Q: How can a small helical binder cover a patch where greasy side chains lie among serines and lysines, without leaving those polar groups short of partners? The target is a phage-like protein from Pseudomonas.

Its sequence: MVYSSVLSAVVSALAAECKDSTSRQAWQKLIDLDTAMVGRGGVPDRDLIDCWVFARLHSELIPRHWHALAARYGTHKGRKVSAISALAPLIASPAPKLFVYKAVTAWAIPPLKGADGKRSSDMIVLPASFYDMNTWDLAANPESTRRRWRRGVCSVLDEMVGEALNAAEQILIAEGVLIGRAA

The starting 67-residue minibinder: MSKSNSNLSKEELKKELEEELQKKLALEEFKLLVEYLSQNDDDGSGSNGISEEEQKEIMKDFKKNLQ

Modelled complex:
Amino acid sequence: MVYSSVLSAVVSALAAECKDSTSRQAWQKLIDLDTAMVGRGGVPDRDLIDCWVFARLHSELIPRHWHALAARYGTHKGRKVSAISALAPLIASPAPKLFVYKAVTAWAIPPLKGADGKRSSDMIVLPASFYDMNTWDLAANPESTRRRWRRGVCSVLDEMVGEALNAAEQILIAEGVLIGRAA
Amino acid sequence: MSKSNSNLSKEELKKELEEELQKKLALEEFKLLVEYLSQNDDDGSGSNGISEEEQKEIMKDFKKNLQ
């Protein structure tokens, strides 16, 4: 009803500034708006809906799905770093622990391609040296090995995000906040 | 002869030492990431960075996750 896609809902919810009492107030206002919409056809308060979605997804998704979405799409620095921390140990990989953590971080916070692409004032920016795989692997493994490890980590993460988005979509459809579905 | 260590093969001991090295390296790099993101002079986003209290909680959780 409120969002055109599961991705837009996730991005908006993760960007929302939610206070401790917001989720309780949010669902009460949604109840009030649902009653008013029968008689008026109004548009719900987007900030309240975003905070409600945040709370619902956090409570309903299994932990690895929540961490994957928060790491990939979150813009709040503390939440994003916490998600990276929780997510990295869950990634099955032959690569050493340091390499895996750096690969997950680079996946969650990709390097900027200059000023081109989409404008985003909320993007987190890391120094270029964070993306130098020489700093991820002090044992100096061959470059082909490092690339294979990184692709493997990214493939697992991308698959996990796909699963998380499917699960989130089902939750949001059941709650009536998602308009239509992809074909 | 130490109790549990006397039962470890040379290869198992090397693996254990390598794992501890990797944990230490990961901890140091994560600490640098947190410190960098806590310096919010020019972030330009709506986020001011990571508070000192938040940093402590994040680092505590990371150490637990390393096991």

A: It has to combine nonpolar packing with hydrogen bonds and charge pairing. Every structure and mutation effect here comes from computational prediction rather than measurement.

Q: Phe62, in the binder's second helix, rests against the target's Ser85. Does Phe62His strengthen the binder's hold?

A: Yes, predicted binding strengthens, and this design becomes the incumbent, the one to build on and beat. His62 still touches Ser85, now hydrogen-bonds to it, and reaches the target's Tyr101. The binder's Ala26, Leu33 and Ile58 also gain contacts. A polar ring probably suits the serine hydroxyl better than a hydrocarbon ring does.

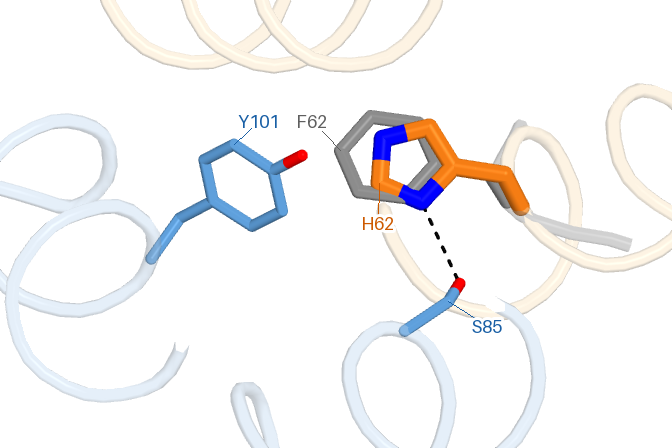
Phe62His, with the old side chain gray, the new one orange, and the target's Ser85 and Tyr101 blue. Throughout, dashed lines are the polar contacts of just the one model drawn; a bond that most other predictions lack is treated as absent in the text.

Q: The binder's Glu19 has no steady partner, and its Asn40 only grazes the target's Lys77. Do Glu19Asp and Asn40Glu compromise binding relative to the incumbent?

A: No, the design is predicted to match it, so the incumbent stays. Neither new side chain settles against the target, which may be why.

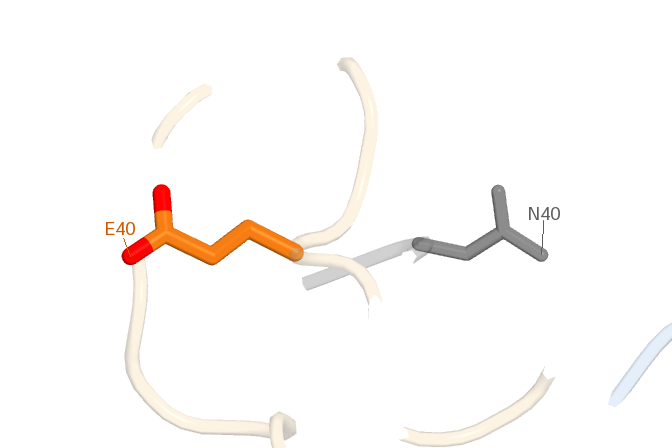
Asn40Glu, with no target residue near enough to draw.

Q: Gln22, in the binder's first helix, touches the target's Pro96 and hydrogen-bonds to the backbone of Lys97 and Leu98. If Gln22Trp were the only difference, would binding remain the same?

A: No, it would be expected to decrease. Trp22 lies against Lys97 without those hydrogen bonds, and the binder's Lys23, Ala26 and Glu29 lose packing contacts. The bulky ring apparently cannot stand in for the amide, even though the binder's Glu19 gains a salt bridge to Lys97.

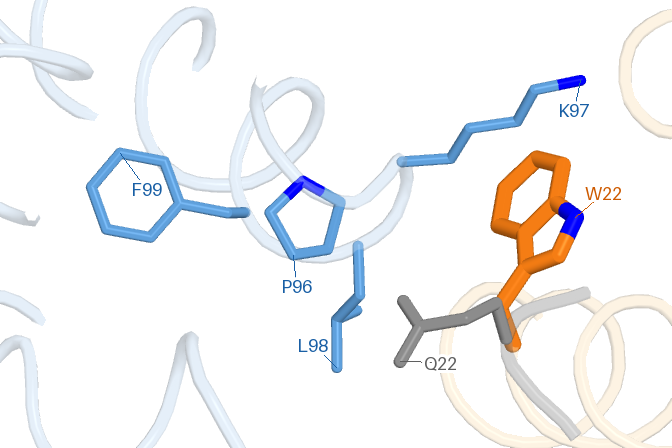
Gln22Trp with the target's Pro96, Lys97, Leu98 and Phe99.

Q: The binder's Asn65, in the second helix, sits against the target's Ser85, hydrogen-bonding to its backbone and side chain. Does the Asn65Gln variant enhance binding?

A: No, it sharply reduces modelled binding. Gln65 touches the target's Ala86 instead, and the binder's Ile58 leaves the target's Val81. The extra methylene probably carries the amide past the spot where it can bond to Ser85.

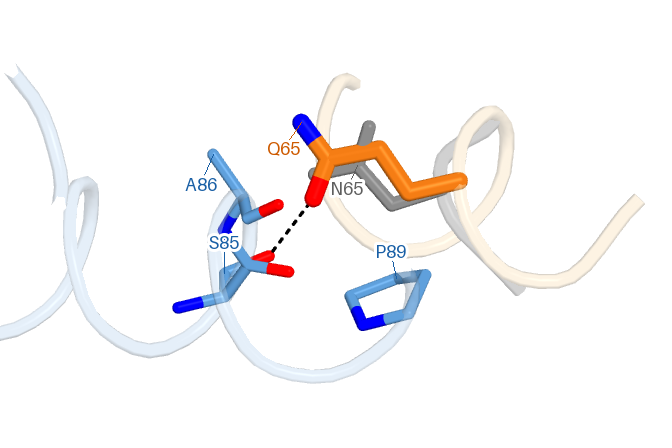
Asn65Gln with the target's Ser85, Ala86 and Pro89.

Q: The binder's Ala26, in the first helix, touches the target's Lys97, while its loop residue Asp42 has no lasting contact. Do Ala26Val and Asp42Lys strengthen the hold?

A: Yes, computed binding is stronger, and both join His62 in the new incumbent. Val26 spans the target's Lys97, Leu98 and Tyr101, while Lys42 stays free. Other contacts shuffle: Tyr101, for example, trades the binder's His62 for Glu29. Valine plausibly fills space that alanine leaves empty, but the mutations arrive together, so neither can take sole credit.

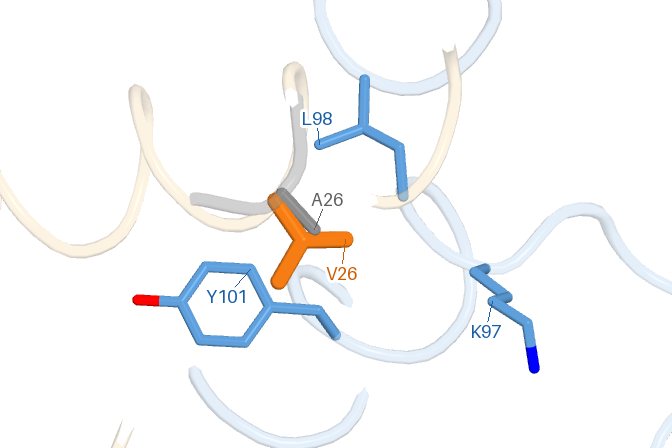
Ala26Val with the target's Lys97, Leu98 and Tyr101.

Q: In the same binder helix, Leu25 meets the target's Leu98 and Leu138, and Phe30 covers the target's Val81, Ser85 and Tyr101. Do Leu25Phe and Phe30Ile compromise binding?

A: Yes, severely, according to the prediction. Phe25 keeps the same partners, but Ile30 retains only Tyr101, and the binder's Asn65 loses its packing against Ser85. Losing the broad ring at position 30 is a likely cause, though crowding at 25 cannot be excluded.

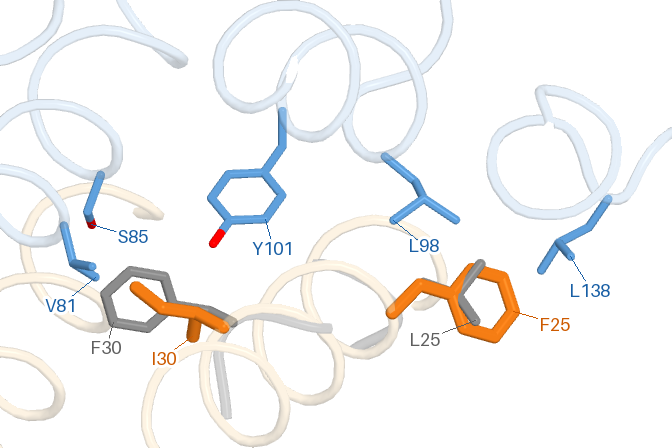
Leu25Phe and Phe30Ile with the target's Val81, Ser85, Leu98, Tyr101 and Leu138.

Q: The binder's Glu19 and Asp41 both lack steady partners. If Glu19Asp and Asp41Ser were the only differences from the incumbent, would binding remain the same?

A: Yes, it is predicted to stay about level, and neither is kept. Asp19 forms a salt bridge with the target's Lys97, and Ser41 brushes the target's Lys77. Competition from water may leave the new ion pair worth little.

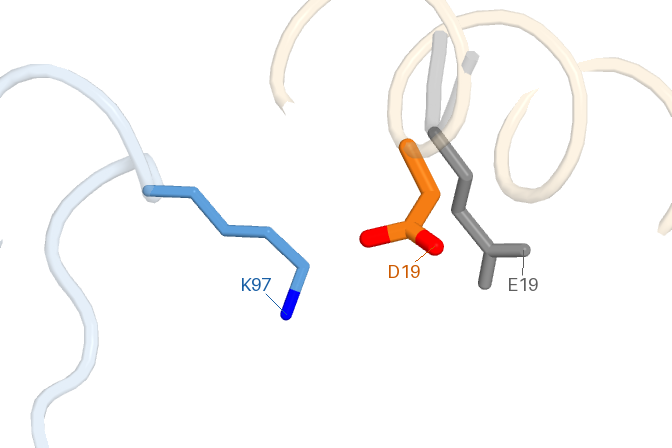
Glu19Asp with the target's Lys97.

Q: The binder's Gln22 still bonds to the target's backbone at Lys97 and Leu98, and its Phe30 still covers the target's Val81, Ser85 and Tyr101. Does a variant with Gln22Tyr and Phe30Val enhance binding?

A: No, it reduces predicted binding. Tyr22 leans on the target's Pro96 and Leu98 without the backbone bonds, and Val30 reaches only Tyr101. Ser85 loses its packing with the binder's His62, and the bond from Asn65 moves from its side chain to its backbone. Lost hydrogen bonds, thinner packing or both could be responsible.

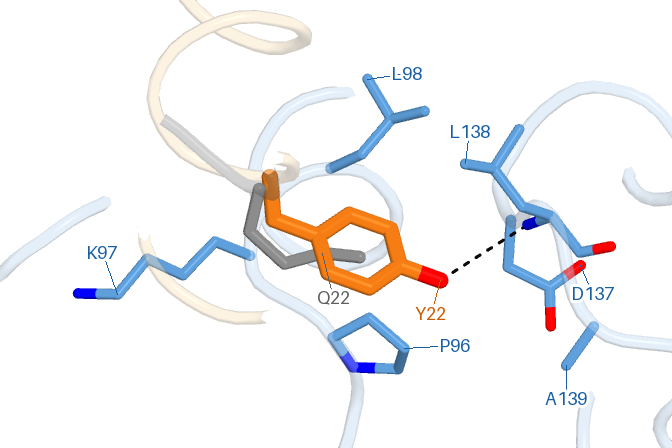
Gln22Tyr among target residues including Pro96, Lys97, Leu98 and Leu138.

Q: Does Glu19Asp alone, at that unpartnered position in the binder's first helix, strengthen the hold?

A: No, modelled binding stays roughly where it is. The salt bridge to the target's Lys97 appears again, suggesting that an added contact need not bring a net gain.

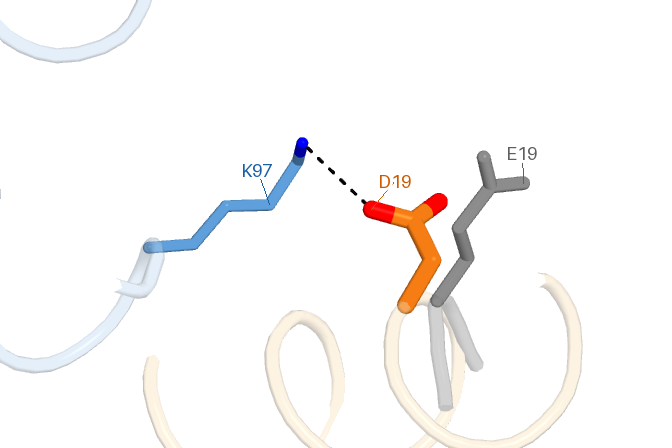
Glu19Asp beside the target's Lys97.

Q: Glu53, in the binder's second helix, makes no regular target contact. Does reversing its charge with Glu53Lys compromise binding?

A: No, the prediction matches the incumbent's. Lys53 finds no partner either, so its charge probably matters little.

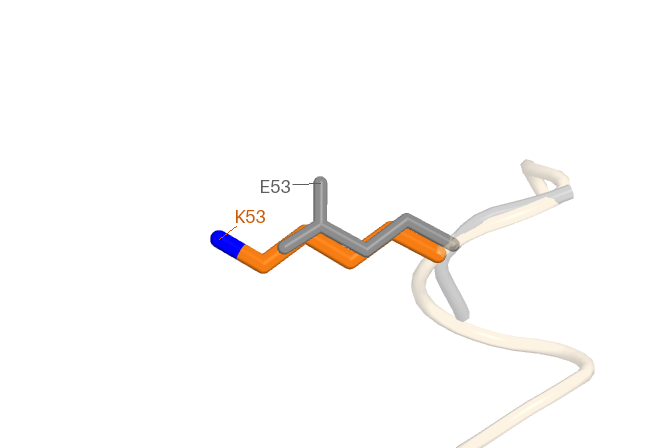
Glu53Lys, with no target residue within drawing range.

Q: The binder's loop residue Asp43 skims the target's Ile124 and Val125, and its His62 touches and bonds to the target's Ser85. With only Asp43Tyr and His62Asn changed, would binding remain the same?

A: No, predicted binding would fall steeply, and the binder shifts on the target. Tyr43 has no steady partner, and Asn62 leaves Ser85, merely grazing the target's Ser8 and Arg46. The binder's Phe30, Leu33 and Ile50 lose contacts, while Leu33 and Asn48 find new ones. Asparagine may be too short to replace histidine, but the paired mutations and altered pose obscure the cause.

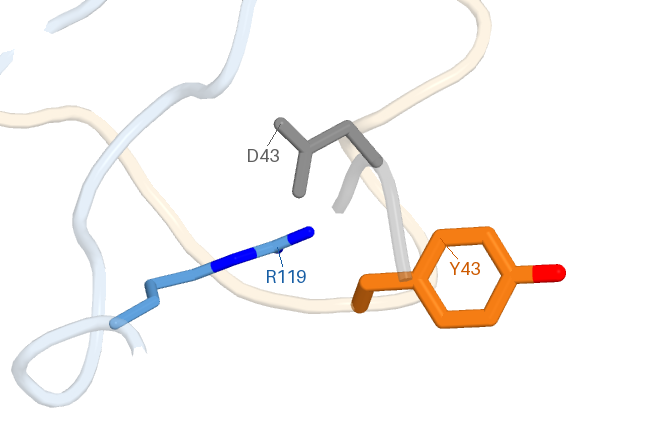
Asp43Tyr with the target's Arg119, the old binder laid onto the new pose.

Q: In the incumbent, the binder's loop residue Asn40 has no stable contact. Does the Asn40Glu variant enhance binding?

A: No, computed binding is essentially unaltered. Glu40 also lacks a partner and presumably faces water.

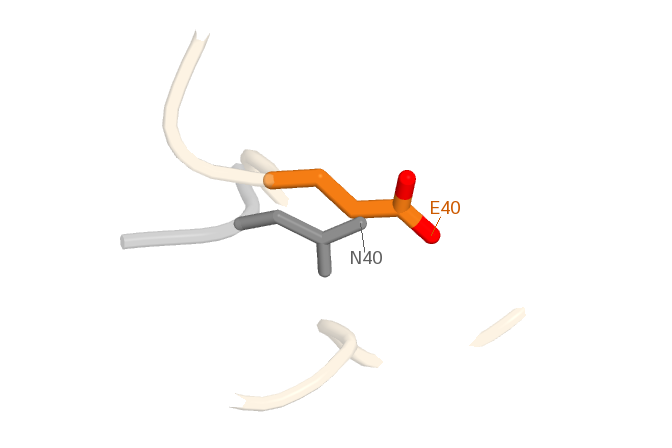
Asn40Glu, with no target residue close enough to show.

Q: Lys31, in the binder's first helix, has no consistent target contact. Does Lys31Gln strengthen the hold?

A: No, expected binding hardly moves. Gln31 is equally unengaged, so this position probably points away from the site.

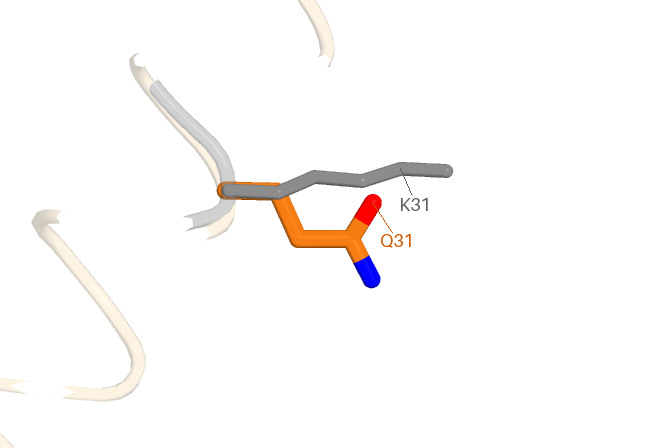
Lys31Gln, with no target residue near enough to appear.

Q: Neither Asn40 nor Gly46 in the binder's loop holds onto the target. Do Asn40Glu and Gly46Asp compromise binding?

A: No, they are predicted to match the incumbent. Asp46 stays free, while Glu40 now forms a salt bridge with the target's Lys77. An ion pair on a presumably mobile loop may add little.

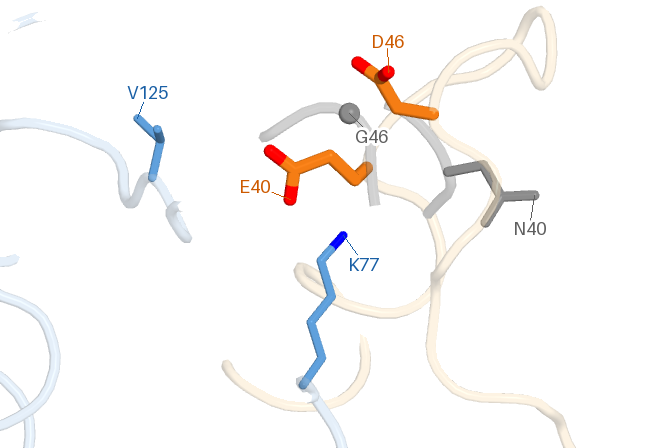
Asn40Glu and Gly46Asp with the target's Lys77 and Val125.

Q: The binder's Ser51, like Asn40, is a loop residue without a steady partner. If Asn40Glu and Ser51Asp were the only differences, would binding remain the same?

A: Yes, it would be expected to remain about the same. Neither acid engages the target, which likely explains the tolerance.

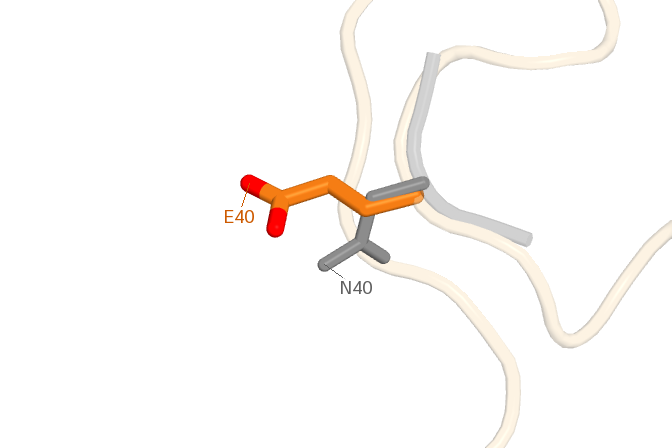
Asn40Glu, with the target too distant to draw.

Q: Which design comes out best overall?

A: The one carrying Phe62His, Ala26Val and Asp42Lys. It is predicted to bind better than the starting design, with a confidently modelled interface.

Its sequence: MSKSNSNLSKEELKKELEEELQKKLVLEEFKLLVEYLSQNDKDGSGSNGISEEEQKEIMKDHKKNLQ

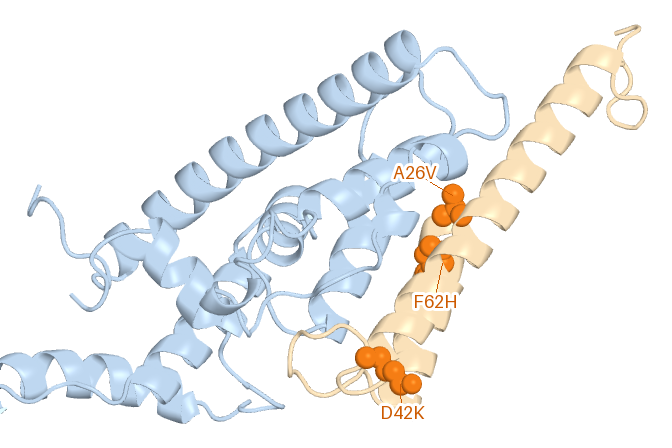
The final complex, with the target pale blue, the binder pale orange, and side chains that differ from the start as orange spheres.

Q: What does this target want from a binder?

A: The predictions favor a nonpolar face on the binder's first helix. Leu25 and Val26 sit by the target's Leu98, the Phe30 ring covers the target's Val81, Ser85 and Tyr101, and Leu33, Tyr36 and Leu37 meet the target's loop from Ile124 to Pro127. The binder's Ile50 and Ile58 close over the target's Gly78.

They also favor precisely placed polar groups on the binder: the Gln22 amide at the target's Lys97 and Leu98 backbone, acidic Glu29 opposite the target's Lys102, and the His62 ring and short Asn65 amide at the target's Ser85.

They disfavor aromatics at binder position 22 and a longer amide at 65. Smaller branched residues at 30 and asparagine at 62 also look risky, though both appear only alongside other mutations. Extra salt bridges at the rim bring no clear predicted gain.